# Nanobody design against a Bacteroidota ABM domain-containing protein

The target was an ABM domain-containing protein from Bacteroidota, possibly a single domain of the full protein. Its site combined a phenylalanine-rich helix with a neighbouring loop and strand near the C-terminus. The binder was a 125-residue nanobody (VHH). Every structure here was predicted and every binding outcome inferred from those predictions, with nothing measured.

Target sequence: MSIYLTVVVKAKPEHQQEIKTLLYSLPELSKKEEACIEYDVHQSIDDENTFILNEKWESVDGLDLHNDQSYSKEFFASFDKLQEQPIIYRSK

Starting binder: QVQLVESGGGLVQAGGSLRLSCAASGFTSSINAVAWFRRAPGKEREFVAAIEWKGGSTYYADSVKGRFTISRDHAKNTVSLQMNSLRPEDTAVYYCAALLFRVPNVAVASDYQYWGQGTRVTVSA

The predicted pose of the binder on its target:
């Protein structure tokens, strides 16, 4: 069963451009994964430090493999540059 | 990166006890919660227990409530799982996992970013 993810990421103002660059690199990389159905990144119009990731994955196993990718780990390692830890909503 | 190393697994008779330990290192300030999951042969990962890194709130699967206790040692960056009244169906590889994201439900394994190698627990009849 496929899974939709909505992730909200709020960069610290002093790190906004670095986080933007990192997040916008993820769609191209993630879409090469067999299990990735959708991966889009948008920047909030009302708060340029806020980014929204909309993802769709074929399965939980596919998402587990995604979490092991080097670019996913790079994103996780950037969390000290965020205003708060990102929140994930899972939907169907 | 966060690294997690489990210890404390072994062979024990039903009704016995074991204490598992999970040592966390790396950028541990980004951790939101640490959890134990287990996997029996041929089964998917099953949530066992979680503890919030900052506030210390604890969560347990119904199958282990009253028998298992999760706790954290702030000074050593370790999380422990005290397992009492063990049953043969508790036999599994136990994994420690770190959750960096905020989530509505801490029991979902695919939301966890870092995993230990696992420690085997065998409960004999």
């Amino acid at each position: 069963m496929s899974i939709y993810l909505t992730v909200v990421v709020k960069a610290k103002p002093e790190h906004q451009q670095e986080i933007k660059t990192l997040l916008y690199s993820l769609p191209e990389l993630s879409k090469k994964e067999e299990a990735c159905i959708e991966y889009d990144v948008h920047q909030s119009i009302d708060d340029e430090n806020t980014f929204i990731l909309n993802e769709k994955w074929e399965s939980v196993d596919g998402l587990d493999l995604h979490n092991d990718q080097s670019y996913s780990k790079e994103f996780f390692a950037s969390f000290d540059k965020l205003q708060e830890q990102p929140i994930i909503y899972r939907s169907k | 990166q966060v690294q997690l190393v489990e210890s404390g697994g072994g062979l024990v008779q039903a009704g016995g006890s074991l204490r598992l330990s999970c040592a966390a290192s790396g950028f541990t300030s980004s951790i939101n919660a640490v959890a134990w999951f287990r996997r029996a042969p041929g089964k998917e990962r099953e949530f066992v227990a979680a503890i919030e890194w900052k506030g210390g709130s604890t969560y347990y699967a119904d199958s282990v409530k009253g028998r298992f206790t999760i706790s954290r040692d702030h000074a050593k960056n370790t999380v422990s799982l005290q397992m009492n009244s063990l049953r043969p169906e508790d036999t599994a590889v136990y994994y420690c996992a770190a959750l960096l994201f905020r989530v509505p439900n801490v029991a979902v394994a695919s939301d966890y970013q870092y995993w230990g190698q696992g420690t085997r627990v065998t409960v004999s009849a």

Residues are numbered sequentially along each chain, not by an antibody scheme. At the start, the binder's CDR3 placed Phe101 among target Val7, Phe75, Phe76, Phe79, Pro86 and Ile88, while its CDR1 met the helix and target Gln85. Each candidate was made from the running best, initially this starting binder.

1. L100V with Q113N, both in CDR3, left the binder's predicted hold on the target far looser. Binder Leu100 had rested against target Phe76 and Phe79, and binder Gln113 against Phe76. Shortening both side chains may have uncovered this aromatic patch, but the variant could not be placed reliably on the target, so its contacts were unknown. The starting binder was kept.

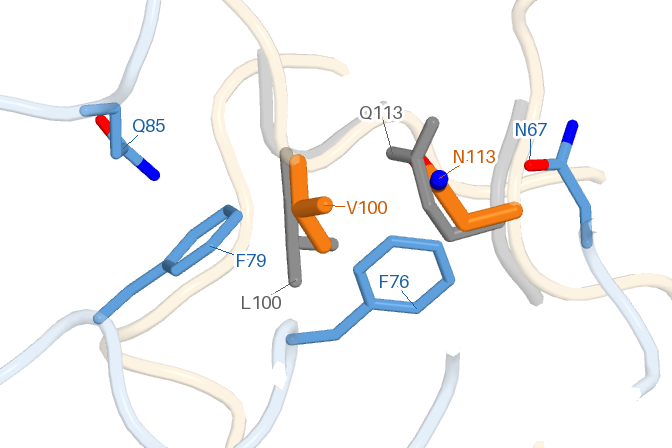
L100V and Q113N near target Asn67, Phe76, Phe79 and Gln85, with old side chains in gray, new ones in orange and target residues in blue. Throughout, dashed lines are the polar contacts of just the one model drawn; the text goes by what most predictions agree on, which may be fewer bonds.

2. The S110W variant was predicted to be about as good a binder as the running best. In CDR3, Ser110 had hydrogen-bonded to target Arg90. Tryptophan instead lay against target Ile3, Leu5, Val60, Leu63 and Arg90, with a backbone hydrogen bond to Asn67. The added hydrophobic contact may only have offset the lost bond and the cost of fitting a bulky ring. The mutation was not adopted.

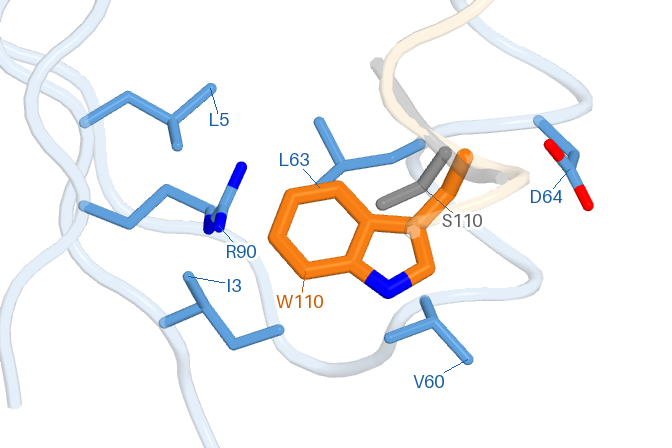
S110W with target Ile3, Leu5, Val60, Leu63, Asp64 and Arg90.

3. Pairing L100V with S110G lowered the computed affinity. Like leucine, binder Val100 touched target Phe76 and Phe79 and bonded through its backbone to Gln85. Binder Gly110 lost the hydrogen bond to target Arg90 and only grazed Val60, Leu63, Asp64 and Asn67. A shorter hydrophobic side chain, the missing bond or a more flexible CDR3 could each have contributed. Neither mutation was kept.

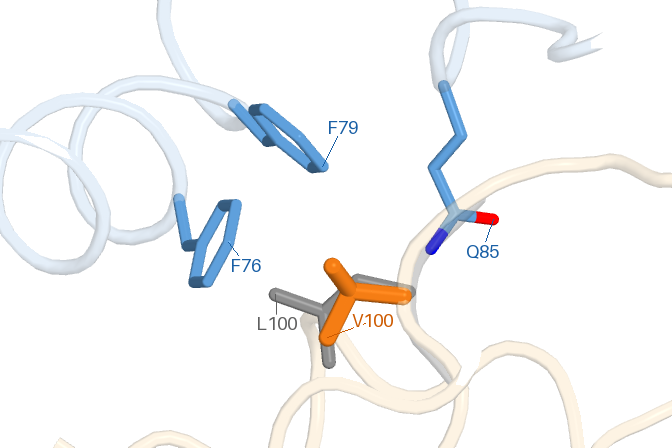
L100V beside target Phe76, Phe79 and Gln85.

4. With N32S and D111A, the binder was expected to bind the target more strongly. In CDR1, Ser32 settled against target Gln85, which asparagine had only brushed. In CDR3, Ala111 gave up the aspartate's salt bridge with target Arg90. Binder Ser30 gained a hydrogen bond to the backbone of target Phe76 and a contact with Phe79, while binder Leu100, Phe101 and Val108 lost touch with target Phe79, Phe75 and Arg90, respectively. A better-seated CDR1 may have outweighed these losses, though neither mutation could be credited alone. This candidate became the running best.

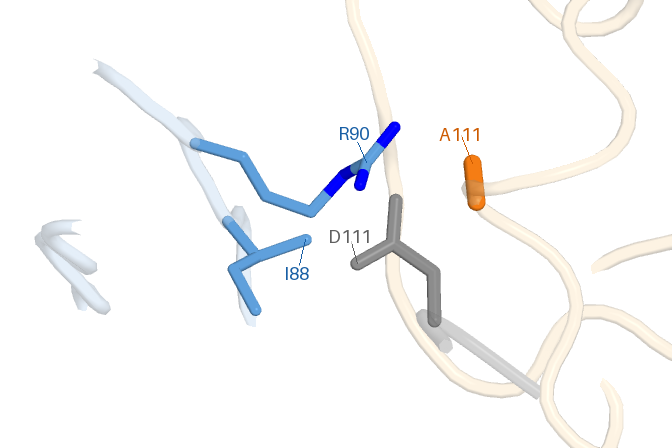
D111A beside target Ile88 and Arg90.

5. R102M made the modelled binder stick to the target less tightly. In CDR3, Arg102 had formed a salt bridge with target Glu84, leaned on Gln85 and Ile87, and paired its backbone with those of Pro86 and Ile88. Methionine preserved the pairing and the Ile87 contact but had no charge to offer Glu84, a likely cause of the decline. Binder Phe27 and Ser30 also lost their contacts with target Phe76. Arginine was retained.

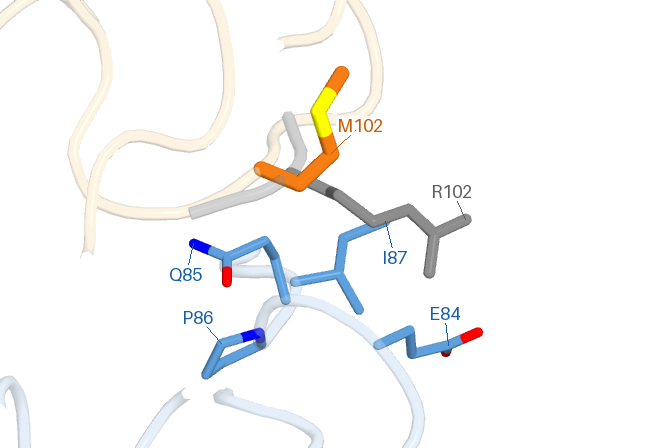
R102M alongside target Glu84, Gln85, Pro86 and Ile87.

6. F27Y left the predicted hold looser than that of the running best. Phe27, in CDR1, had lain across target Lys73, Phe76 and Ala77 on the helix, whereas tyrosine reached only Ala77. The added hydroxyl may have been hard to accommodate on this largely nonpolar surface, displacing the ring. Phenylalanine stayed.

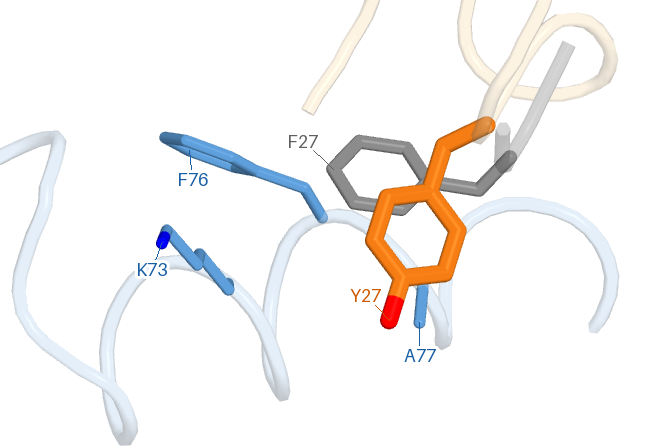
F27Y with target Lys73, Phe76 and Ala77.

7. The variant carrying L100S and Y114L was modelled as a far worse binder than the running best. In CDR3, Ser100 kept the backbone hydrogen bond to target Gln85 but lost leucine's contact with Phe76. Binder Tyr114 had skimmed that same ring, and Leu114 made no lasting contact. Binder Phe27 and Ser30 also let go of it, so poor coverage of target Phe76 was a plausible explanation. The pair was dropped.

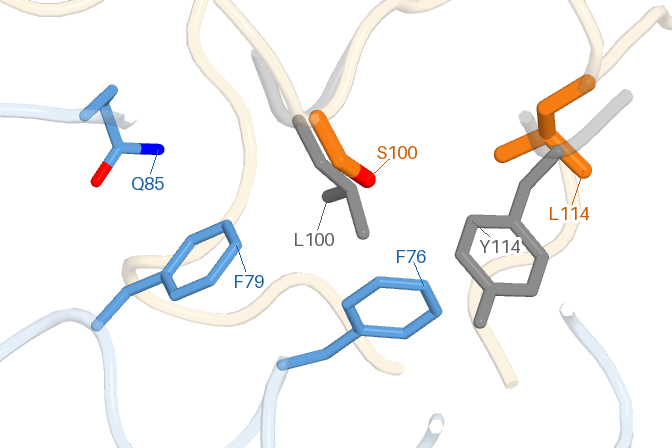
L100S and Y114L near target Phe76, Phe79 and Gln85.

8. Together, S30T in CDR1 and R102L in CDR3 sharply lowered the predicted affinity. Binder Thr30 still met target Phe79 and Gln85 but lacked serine's hydrogen bond to the Phe76 backbone. Binder Leu102 kept the backbone pairing but could not form the salt bridge with target Glu84. Binder Phe27 also slipped off target Phe76, and binder Phe101 off target Val7. The polar losses in the two loops may have compounded each other, and neither mutation was carried forward.

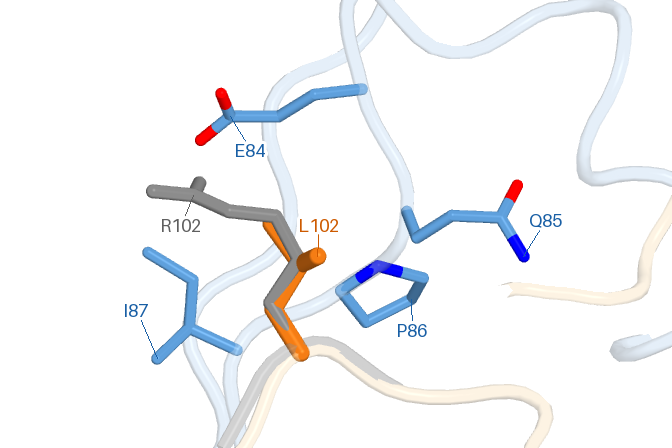
R102L alongside target Glu84, Gln85, Pro86 and Ile87.

9. Given S30W and S110E, the binder was expected to bind less strongly. Binder Trp30 abandoned serine's hydrogen bonds and covered target Lys73, Phe76 and Ala77, while binder Phe27 lost the latter two, suggesting that the rings competed for one surface. Binder Glu110 bonded to target Arg90 only through its backbone, with no salt bridge despite the opposite charges. The running best was unchanged.

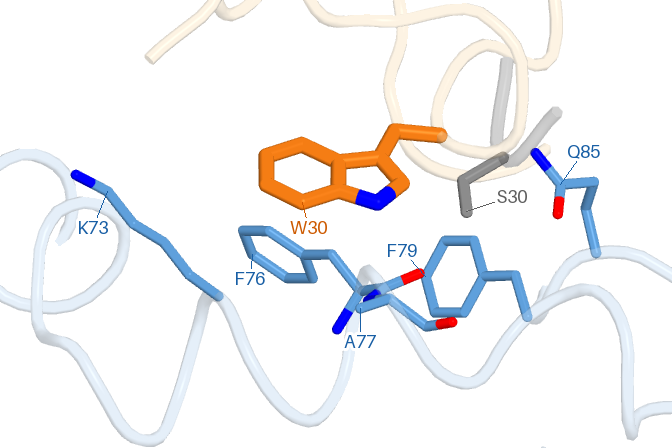
S30W among target Lys73, Phe76, Ala77, Phe79 and Gln85.

10. S32T made the binder stick less tightly in the prediction. In CDR1, threonine formed a hydrogen bond to target Gln85, where serine had simply rested against it. Binder Leu100, Phe101 and Val103 also gained contacts with target Phe79, Phe75 and Ile88, respectively. These apparent gains did not explain the outcome, and Ser32 was kept.

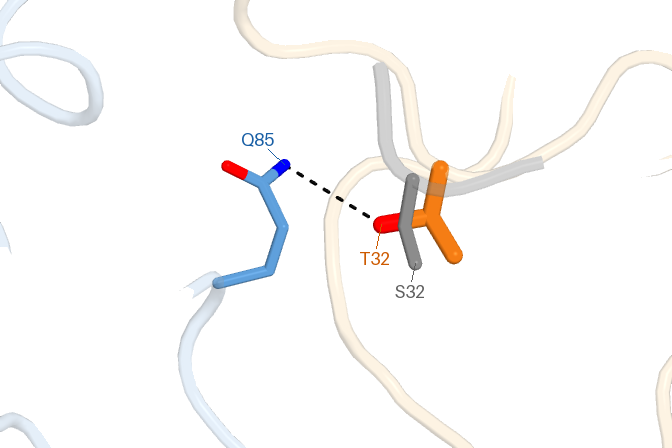
S32T beside target Gln85.

11. S29K with S32T, both in CDR1, left the computed hold looser than the running best's. Binder Lys29, like the serine before it, scarcely reached target Gln85, and binder Thr32 again hydrogen-bonded to that residue. CDR3 gained contacts with target Phe75 and Phe76. The contacts again offered no clear cause, although the previous candidate suggested that threonine's extra methyl group was unfavorable here. The pair was discarded.

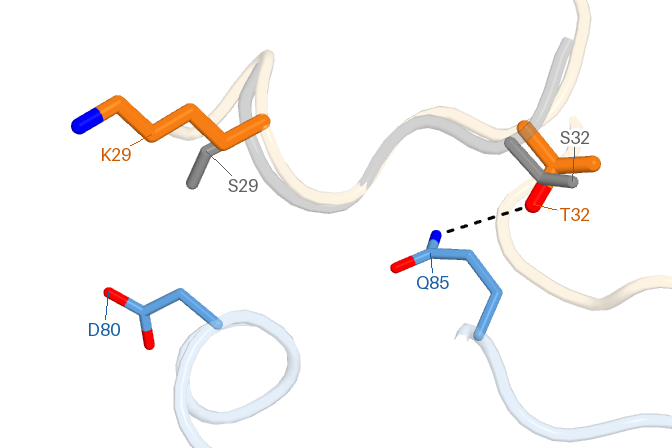
S32T and S29K near target Asp80 and Gln85.

12. The F27N variant was predicted to be a worse binder than the running best. Asparagine only brushed target Phe76 and Ala77, where phenylalanine had covered these and Lys73. Binder Ser30 also lost its hydrogen bond to the target Phe76 backbone. The ring probably both buried helix surface and helped position CDR1, which a small polar side chain could not do. Phe27 was retained.

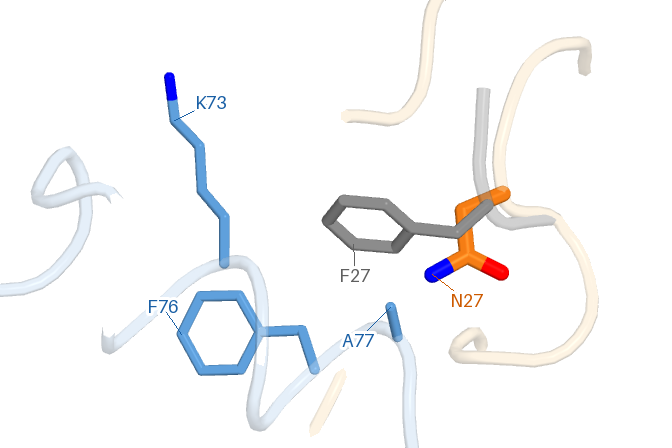
F27N with target Lys73, Phe76 and Ala77.

13. F27D greatly lowered the modelled affinity. Of the phenylalanine's helix contacts, aspartate kept only a faint touch on target Ala77, and the bond from binder Ser30 to target Phe76 disappeared again. No salt bridge formed with target Lys73. The cost of stripping water from a charged group near nonpolar surface may explain why aspartate fared worse than asparagine. The mutation was rejected.

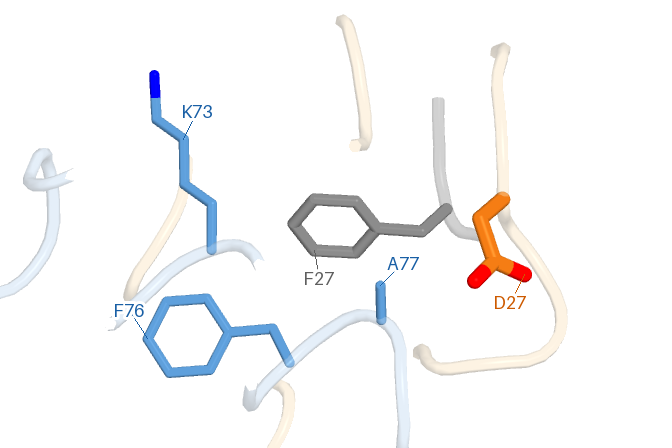
F27D with target Lys73, Phe76 and Ala77.

14. With A33I in CDR1 and Q113P in CDR3, the binder was expected to bind more strongly. Neither position made a persistent target contact before or after. Elsewhere, binder Lys54 in CDR2 gained a hydrogen bond to target Gln85, and binder Phe101 regained target Phe75. A bulkier isoleucine or a more rigid proline might have shaped the loops, but any such effect was indirect and could not be assigned to either. This candidate became the running best.

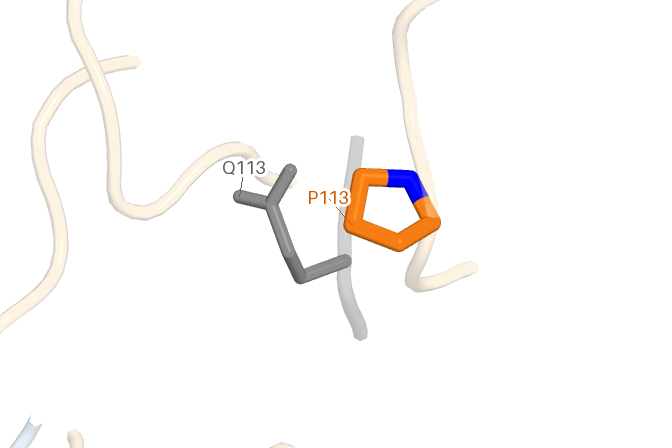
Q113P, with no target residue close enough to be drawn.

15. S110G with P113Q made the modelled binder stick about as tightly as before. Binder Gly110 lost serine's side-chain and backbone hydrogen bonds to target Arg90, and the restored Gln113 lightly touched target Asn67 and Phe76. Unless the two changes cancelled out, neither those bonds nor the proline was essential. That hinted at A33I as the useful change in candidate 14 and L100V as the costly one in candidate 3. The running best kept Ser110 and Pro113.

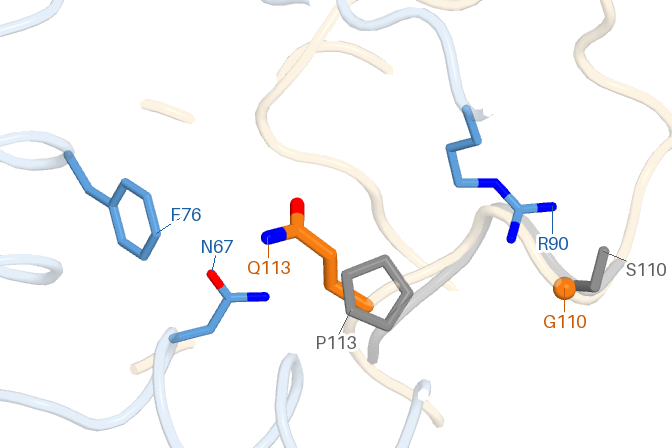
S110G and P113Q near target Asn67, Phe76 and Arg90.

16. L99N left the predicted hold tighter than that of the running best. Neither leucine nor asparagine at this CDR3 position touched the target consistently, so the contacts did not explain the gain. A smaller, polar residue just before binder Leu100, Phe101 and Arg102 might have favored the loop's bound shape. The mutation was carried forward.

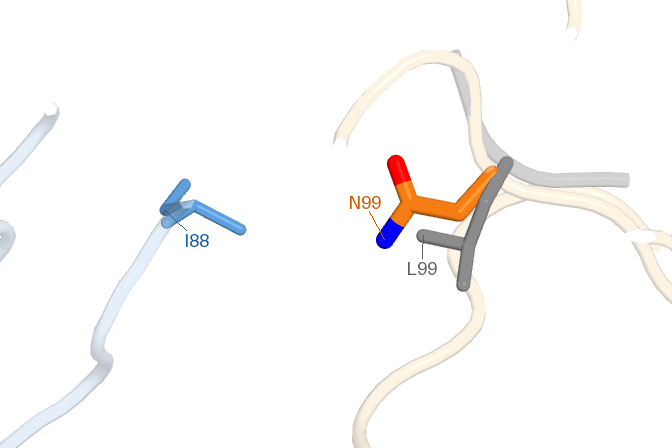
L99N with target Ile88.

17. The variant carrying V103A and P104D was computed to be a worse binder than the running best. In CDR3, Val103 had grazed target Ile88, and alanine grazed Ile87 and Ile88. Binder Asp104 lay against target Tyr89, as proline had. With contacts so similar, the cause was unclear, though losing proline's rigidity or placing a charge against the ring were possibilities. Neither mutation was kept.

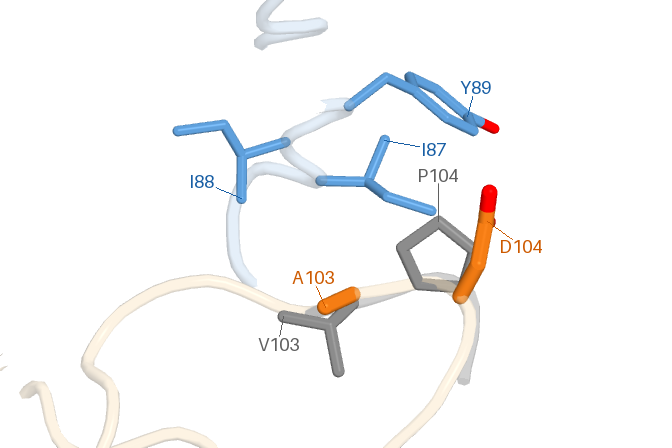
P104D and V103A beside target Ile87, Ile88 and Tyr89.

The best design overall was candidate 16, which carried N32S, A33I, L99N, D111A and Q113P. It was predicted to bind far better than the starting binder, and its interface was modelled with confidence.

Final binder: QVQLVESGGGLVQAGGSLRLSCAASGFTSSISIVAWFRRAPGKEREFVAAIEWKGGSTYYADSVKGRFTISRDHAKNTVSLQMNSLRPEDTAVYYCAANLFRVPNVAVASAYPYWGQGTRVTVSA

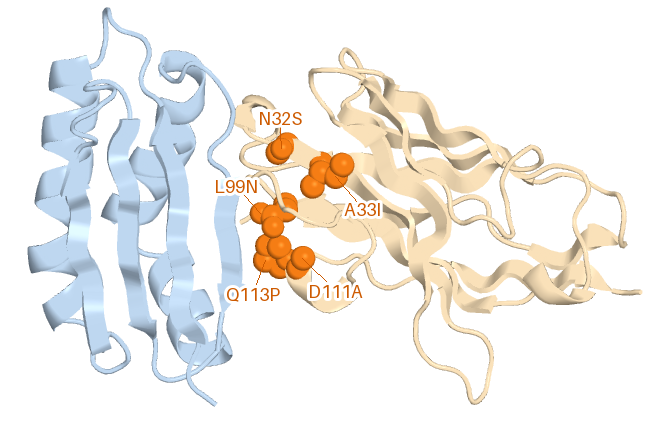
The whole final complex, with the target in pale blue, the binder in pale orange and side chains that differ from the start as orange spheres.

Against this target, the predictions favored a binder that covered the aromatic helix while pairing its CDR3 backbone with target Pro86 and Ile88. Binder Phe101 sat at the centre of the hydrophobic patch, although it was never varied. Around it, the preferred binder residues were phenylalanine at 27 and probably leucine at 100, both against target Phe76, and positively charged arginine at 102, opposite target Glu84. Small serines at binder positions 30 and 32 suited the approach to target Gln85, and Pro104 met target Tyr89. Away from direct contact, the predictions favored binder Asn99 and, less certainly, Ile33. Bonds to target Arg90 appeared more dispensable.

The predictions disfavored tyrosine, asparagine and especially aspartate at binder position 27, threonine at 32, and an uncharged residue at 102. On the evidence of paired mutations only, they also argued against enlarging Ser30, shrinking Leu100, or replacing Val103 and Pro104 with alanine and aspartate. Extra contacts alone were no reliable sign of tighter predicted binding.